# A nanobody against a phage tail assembly protein

The target was a phage tail assembly protein from Roseobacteraceae, possibly a single domain of it. The site of interest was a largely helical surface bearing both acidic and hydrophobic side chains.

Target sequence: MNIERTKTFELKFPITHKGEEIKSLTLRRAKMSDVKKITSAKEEDMFDAILQAIADLAGKPLELMDEIDPEDYKPMLDWGQEMLGKFSAN

The starting binder, a 124-residue nanobody: QVQLQESGGGLVQAGGSLRLSCAASGRTVSTYAMGWFRQAPGKEREFVATVDWSGSLIVYADFVKGRFTLSRDNAKNMVYLQMNSLKPEDTAVYYCGAREGIYGVGRVDSVDYWGQGTQVTVSS

Structure prediction before any mutation:
């Protein structure tokens, strides 16, 4: 069975973090422990919980996420949302 | 450097609807998370709904339970809050808030820019 366990996202706008240029990020698939961190967060903290979860999937510190161009963040967010489940409720 | 102006408030009967607008001006407001908060007399300001810069990620406070719908139009630098099935307990001043970056804007102390507020009054 060929199930993708990780996904690599190329950055249109590479970043430099602690002196090293980063041109891509590789995200692992979410585990239930990642999902539980999201579902246990208060609504007012939900965005930051999702951002932390994406950082965890990438194996990167949260402050690196601050350096990522929003256009490069969007595909990672979309991929992560599918794995972590919906968190928007209309 | 970023200015926010709410509009659309008013007096409405319980069960009615209102649509709030937040007009944003200033540099690159399209890269900001935007949110709605409200403050009733004698109470602290509280989170209502928030949307990321792209419009894809939206989070609502539990107490609006599908009655409110948040949307954004980056071409017009507008954020809207459609409020349906309004209750007297929804009476408050509604504030638009903005936070730069990909972070959420659900905490009052995380807001970088506030609007002046628009009064919503729901009569029984």
């Amino acid at each position: 069975m060929n199930i993708e366990r990780t996904k690599t996202f190329e950055l249109k706008f590479p970043i430099t973090h602690k002196g090293e240029e980063i041109k891509s990020l590789t995200l692992r698939r979410a585990k239930m422990s990642d999902v539980k961190k999201i579902t246990s967060a208060k609504e007012e903290d939900m965005f930051d919980a999702i951002l932390q979860a994406i950082a965890d999937l990438a194996g990167k510190p949260l402050e690196l996420m601050d350096e990522i161009d929003p256009e490069d963040y969007k595909p990672m967010l979309d991929w992560g949302q599918e794995m972590l489940g919906k968190f928007s409720a209309n | 450097q970023v200015q926010l102006q709410e509009s659309g408030g008013g007096l409405v009967q319980a069960g009615g609807s209102l649509r709030l607008s937040c007009a944003a001006s200033g540099r690159t407001v399209s890269t900001y998370a935007m949110g709605w908060f409200r403050q009733a007399p004698g109470k602290e300001r509280e989170f209502v709904a928030t949307v990321d810069w792209s419009g894809s990620l939206i989070v609502y406070a539990d107490f609006v339970k599908g009655r409110f719908t948040l949307s954004r139009d980056n071409a017009k630098n507008m954020v809207y809050l459609q409020m349906n099935s309004l209750k007297p307990e929804d009476t408050a001043v509604y504030y638009c808030g903005a936070r730069e970056g990909i972070y959420g804007v659900g905490r009052v102390d995380s807001v970088d820019y506030w609007g002046q507020g628009t009064q919503v009054t729901v009569s029984s």

All structures were computed, and every verdict on binding came from assessing those models, with nothing measured. Residues are numbered sequentially along each chain, without an antibody numbering scheme. Each round made replacements in the parent, the best design up to that point. The first parent had no reliably predicted position on the target.

## Round 1: Asp52 to Glu and Ser54 to Asp

These replacements in the binder's CDR2 came out behind in the prediction. They lengthened one acidic side chain and added another, but neither design docked convincingly, so no contact could explain the loss.

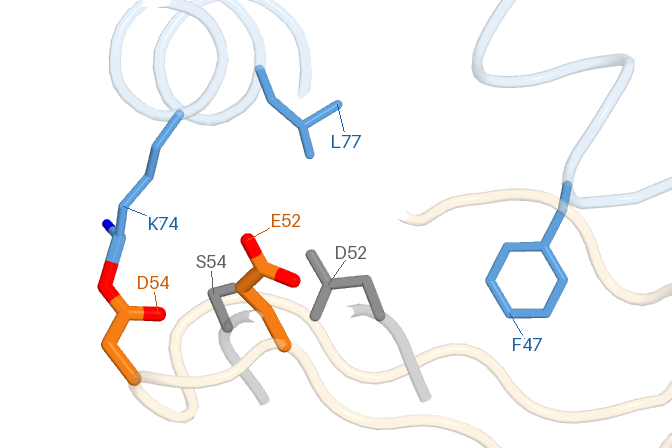
Asp52 to Glu and Ser54 to Asp with target Phe47, Lys74 and Leu77, showing old side chains in gray, new ones in orange and target residues in blue. In every panel, a dashed line is a polar contact in that particular model; the text goes by what most predictions agree on, which may be fewer bonds.

## Round 2: Tyr103 to Phe

Removing the hydroxyl from this CDR3 ring put the variant behind the parent. The binding mode remained uncertain, leaving the hydroxyl's role unknown.

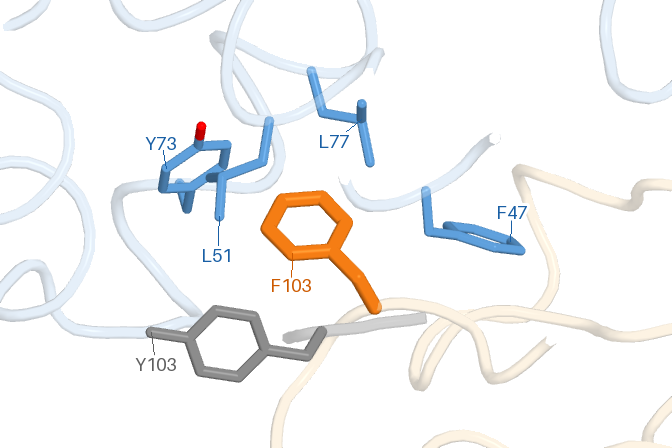
Tyr103 to Phe with target Phe47, Leu51, Tyr73 and Leu77, the old binder overlaid on the new pose.

## Round 3: Ile102 to Met and Val105 to Trp

The prediction placed this CDR3 pair about level with the parent, which was kept. A flexible hydrophobic chain and a large aromatic ring together failed to settle the binder on the target.

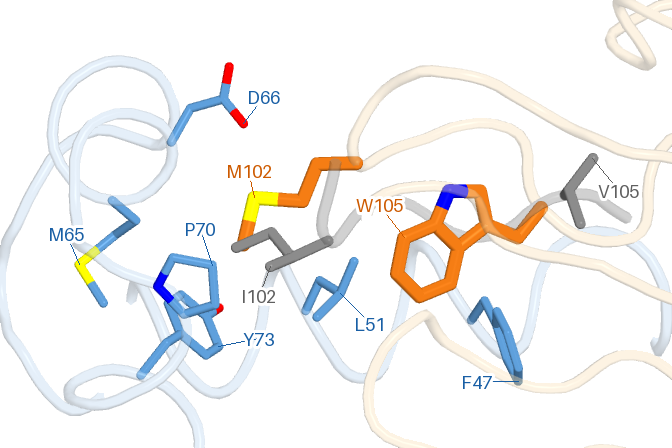
Ile102 to Met and Val105 to Trp with target Phe47, Leu51, Met65 and Tyr73.

## Round 4: Gly104 to Arg

Arginine at this CDR3 position came out behind. A positive charge might seem suited to an acidic surface, but replacing glycine also restricts the backbone. Without a dependable model of the complex, the cause stayed open.

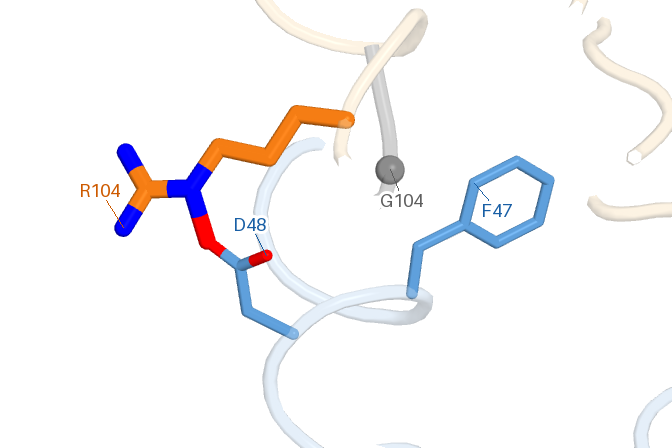
Gly104 to Arg with target Phe47 and Asp48.

## Round 5: Ser56 to Asn and Val59 to Tyr

The parent stayed ahead of this variant. Both CDR2 side chains grew and could form hydrogen bonds, yet no trustworthy interface emerged.

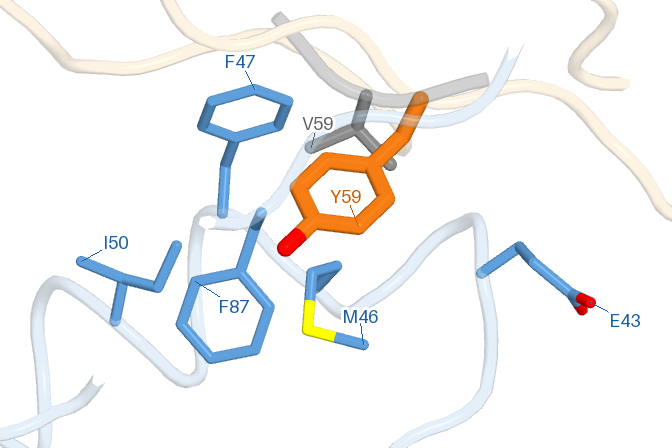
Val59 to Tyr with target Glu43, Met46, Phe47 and Ile50.

## Round 6: Tyr103 to Gly

Deleting the side chain made little predicted difference, and the parent remained. Docking was still unresolved, though the tie suggested that the ring was contributing little overall.

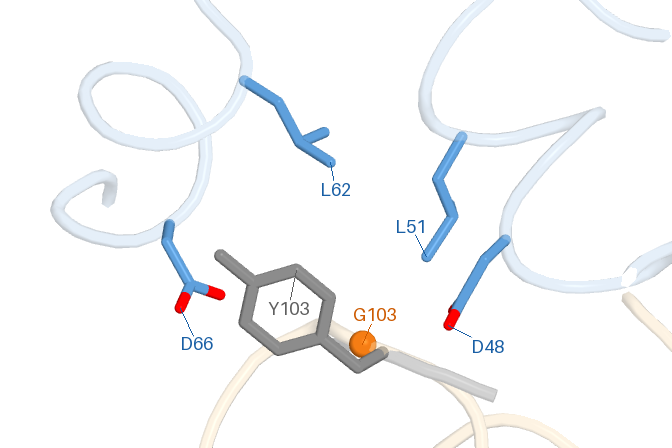
Tyr103 to Gly with target Asp48, Leu51, Leu62 and Asp66.

## Round 7: Val59 to His and Val105 to Tyr

Exchanging these valines in CDR2 and CDR3 for polar rings left the design behind in the prediction. Its placement was too uncertain to show why.

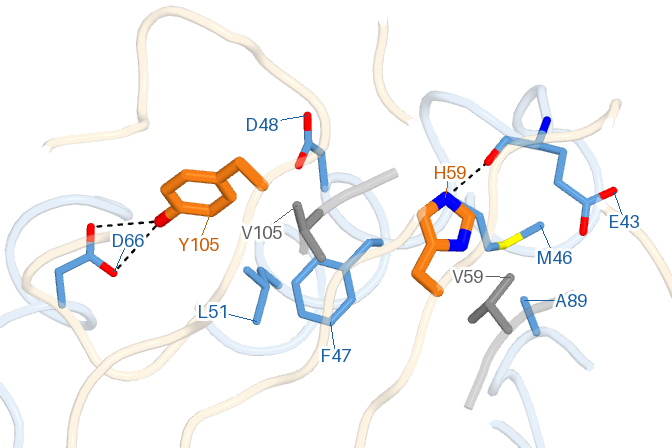
Val59 to His and Val105 to Tyr with target Met46, Phe47, Asp48 and Leu51.

## Round 8: Val59 to Pro and Tyr103 to Asp

This combination also finished behind the parent. Proline constrained the CDR2 backbone and aspartate added negative charge to CDR3, but there were no credible contacts by which to judge either.

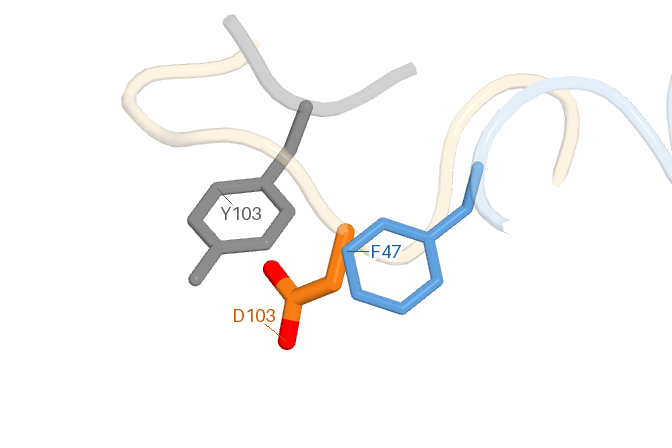
Tyr103 to Asp with target Phe47, the old binder overlaid on the new pose.

## Round 9: Trp53 to Arg and Tyr103 to Lys

These replacements came out ahead in the prediction and gave the new parent, which adopted a well-defined position on the target. In CDR2, Arg53 formed a salt bridge with target Asp66 and a hydrogen bond to its backbone. In CDR3, Lys103 lay against target Asp48.

Trading aromatic rings for positive side chains plausibly suited this acidic surface. Arginine had the more specific contacts, but the credit could not be divided.

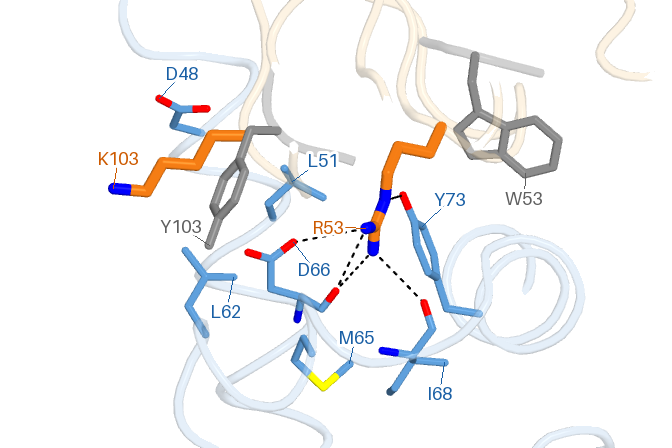
Trp53 to Arg and Tyr103 to Lys with target Asp48, Met65, Asp66 and Ile68.

## Round 10: Ile102 to Val and Gly104 to Asp

The variant fell far behind, and its docking became uncertain again. In the parent, binder Ile102 had nestled among target Leu51, Met65, Asp66 and Tyr73, with a backbone hydrogen bond to Asp66. The backbone of binder Gly104 had bonded to target Asp48.

Valine may have underfilled the largely hydrophobic patch, while aspartate may have been repelled by Asp48. Either could have unseated CDR3.

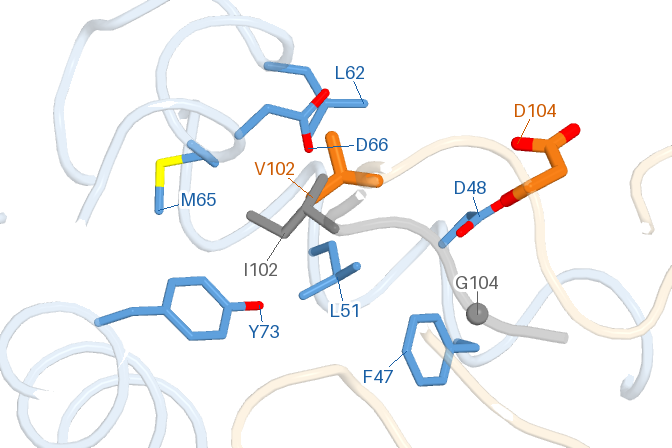
Ile102 to Val and Gly104 to Asp with target Asp48, Leu51, Met65 and Tyr73.

## Round 11: Val29 to Ile and Ser30 to Tyr

This CDR1 pair came out far ahead and was carried forward. Ser30 had only grazed target Pro70, whereas Tyr30 rested against Asp69 and Pro70 and hydrogen-bonded to Asp69. Binder residue 29 made no persistent target contact as valine or isoleucine. Elsewhere, binder Arg53 gained close contact with target Asp66, and binder Ser56 with target Lys74.

Tyrosine seemed well matched to this target loop, offering a flat ring to proline and a hydrogen-bond donor to aspartate. An indirect contribution from Ile29 remained possible.

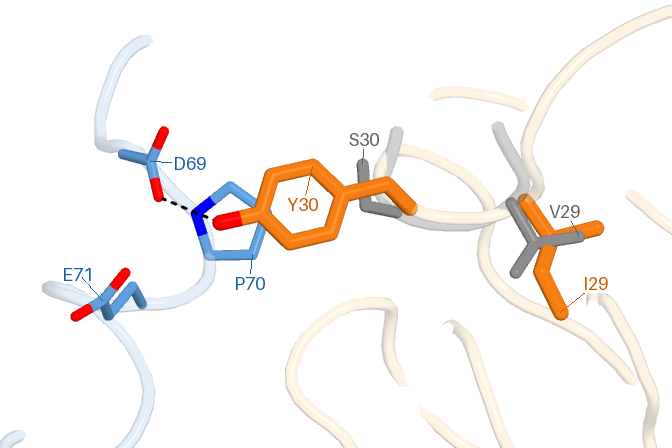
Val29 to Ile and Ser30 to Tyr with target Asp69, Pro70 and Glu71.

## Round 12: Tyr30 to Gln

Glutamine came out behind tyrosine in the prediction. It merely brushed target Asp69 and Pro70, losing the hydrogen bond and the close fit. This single replacement supported a role for Tyr30 itself and suggested that a flexible polar chain could not stand in for the ring.

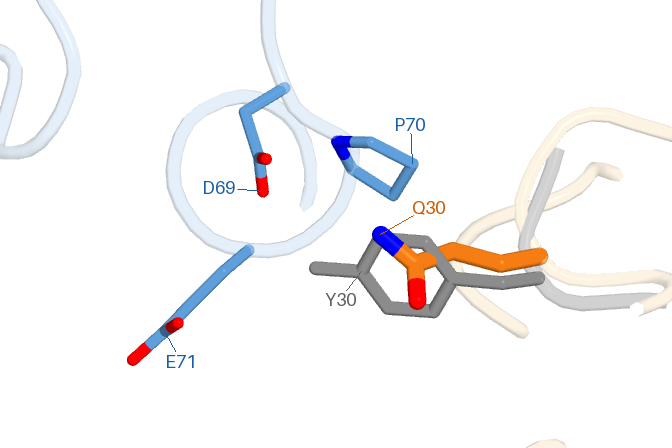
Tyr30 to Gln with target Asp69, Pro70 and Glu71.

## Round 13: Asp52 to Met

The prediction put methionine far behind the parent. Binder Asp52 had lain against target Phe47, and Met52 reached Tyr73 and Leu77 as well. Binder Asp62, in the framework, also gained contact with target Glu43. However, binder Tyr30 lost its hydrogen bond and packing with target Asp69, and binder Arg53 fitted less closely against target Asp66.

The longer side chain probably shifted the binder, buying local hydrophobic contact at the expense of better interactions nearby.

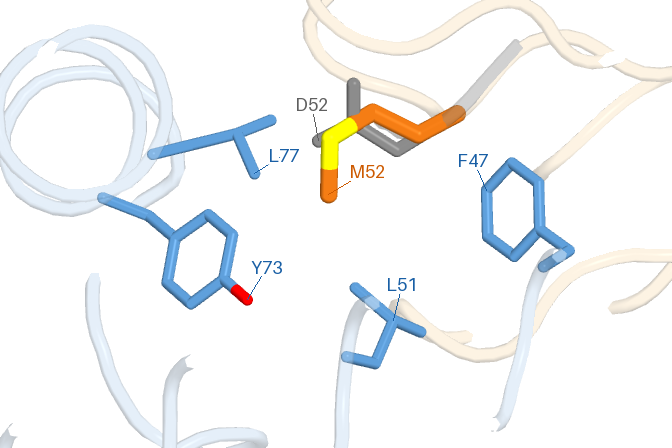
Asp52 to Met with target Phe47, Leu51, Tyr73 and Leu77.

## Round 14: Ala33 to Thr

This CDR1 replacement moved the design ahead, and it became the parent. Alanine had made no lasting target contact, while threonine reached target Phe47. Binder Arg53 gave up some packing against target Asp66 but kept its salt bridge. The small, branched side chain apparently filled spare room beside the aromatic ring.

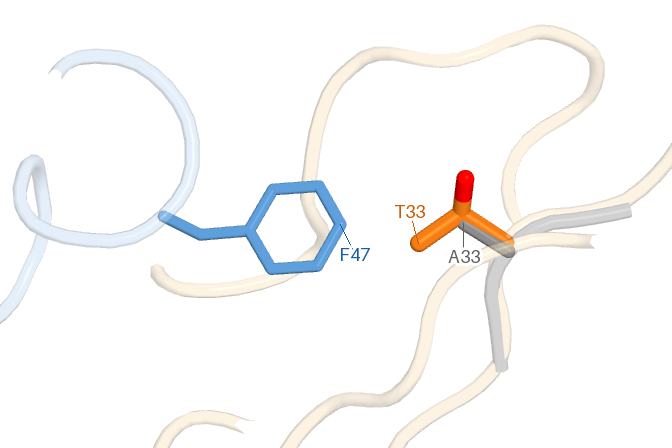
Ala33 to Thr with target Phe47.

## Round 15: Arg99 to Ser and Gly104 to Arg

Together these CDR3 replacements came out far behind. Arg99 had touched target Asp48 only lightly, and serine made no steady contact. Arg104 skimmed Asp48 without glycine's backbone hydrogen bond. Binder Arg53 gained contacts with target Met65 and Asp66, but other links broke: binder Asp52 with target Leu77, binder Ser56 with the target Asp78 backbone, and the salt bridge from binder Arg107 to target Glu44.

Every variant lacking Gly104 had fallen behind, suggesting that the loop needed glycine's small size or flexibility. The loss of Arg99 may also have mattered here.

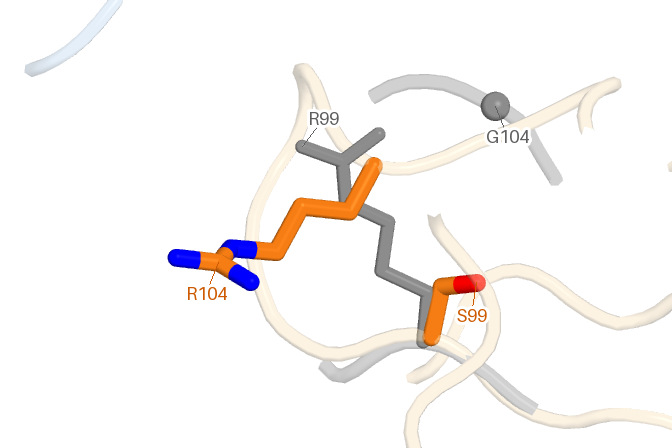
Arg99 to Ser and Gly104 to Arg, the old binder overlaid on the new pose, with no target residue near enough to be drawn.

## Round 16: Tyr30 to Val and Ile102 to Phe

The parent came out ahead of this pair. Binder Val30 lost tyrosine's hold on target Asp69 and Pro70. Binder Phe102 kept contact with target Leu62, Met65 and Asp66, but lacked isoleucine's contacts with Leu51 and Tyr73 and its backbone bond to Asp66.

Binder Arg53 also lost its hydrogen bonds to the target backbone, and Asp52 left target Leu77. New contacts from binder Phe47 and Tyr60 to target Glu43 and Ala89, respectively, did not compensate. Valine was probably too short and phenylalanine the wrong shape, though their effects were not separated.

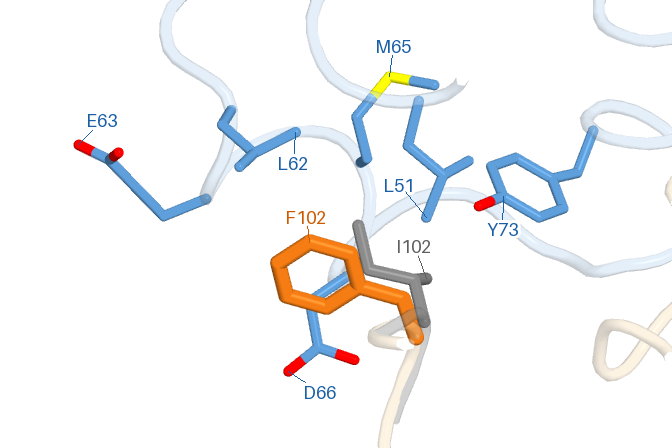
Ile102 to Phe with target Leu51, Leu62, Met65, Asp66 and Tyr73.

## Round 17: Tyr30 to Asn and Ser56 to Thr

These replacements left the design far behind in the prediction. Binder Asn30 made only glancing contact with target Pro70. Binder Ser56 had hydrogen-bonded to target Asp78 and Gln81; threonine kept the bond from its own backbone to Gln81 but exchanged the others for one to target Lys74. Binder Asp52 and Arg53 gained hydrogen bonds to target Tyr73, while binder Ile102 lost contact with it.

Threonine's extra methyl group may have disturbed a close polar fit, adding to the likely cost of losing Tyr30.

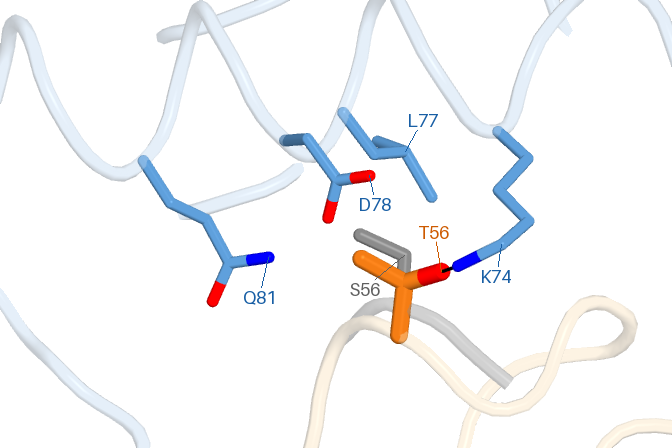
Ser56 to Thr with target Lys74, Leu77, Asp78 and Gln81.

## Round 18: Arg53 to Trp and Lys103 to Tyr

Restoring the original aromatic residues put the variant far behind. Binder Trp53 lay against target Pro70 and Tyr73, without arginine's salt bridge to Asp66 or its hydrogen bonds to the Asp66 and Ile68 backbone. Binder Tyr103 contacted target Leu62, where lysine had contacted Asp48. Binder Ser56 gained a bond to target Lys74, but binder Tyr30 and Asp52 lost their respective holds on target Asp69 and Leu77.

The positive pair thus still mattered after the CDR1 changes, probably because rings could not replace its electrostatic match.

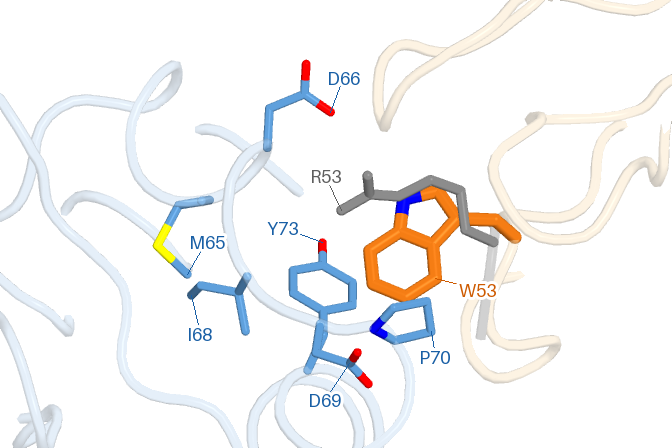
Arg53 to Trp with target Asp66, Ile68, Pro70 and Tyr73.

## The resulting design

The best design was that of round 14, carrying Val29 to Ile, Ser30 to Tyr, Ala33 to Thr, Trp53 to Arg and Tyr103 to Lys. It came out far ahead of the start, with a confidently predicted interface.

Final sequence: QVQLQESGGGLVQAGGSLRLSCAASGRTIYTYTMGWFRQAPGKEREFVATVDRSGSLIVYADFVKGRFTLSRDNAKNMVYLQMNSLKPEDTAVYYCGAREGIKGVGRVDSVDYWGQGTQVTVSS

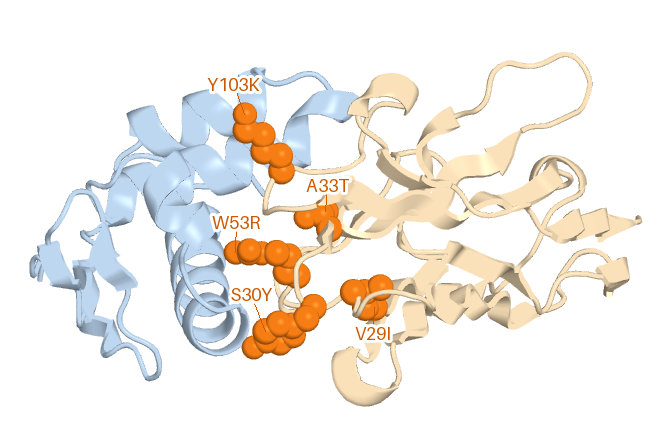
The whole final complex, with the target pale blue, the binder pale orange and side chains that differ from the start as orange spheres.

## What this target wanted from a binder

The predictions favored compact side chains around a hydrophobic center. Binder Thr33, Thr50, Asp52, Leu57 and Val59 gathered around target Phe47, while the branched aliphatic Ile102 fitted among target Leu51, Leu62, Met65 and Tyr73.

Around that center, the models favored positive charges and hydrogen-bond donors facing the target's acidic residues. Binder Arg53 paired with target Asp66, binder Lys103 lay against target Asp48, and binder Arg107 formed salt bridges with target Glu44 and Asp45. Binder Tyr30 supplied a ring and a hydroxyl for target Asp69 and Pro70, the small polar Ser56 bonded to target Asp78 and Gln81, and Gly104 offered its backbone to target Asp48.

The predictions argued against replacing binder Tyr30 with smaller residues, lengthening residue 52 or adding a side chain at 104. On evidence from paired replacements only, they also disfavored rings at 53 and 103, valine or phenylalanine at 102, and threonine at 56. Added bulk helped in the models where it reached unused surface while leaving the main polar links intact.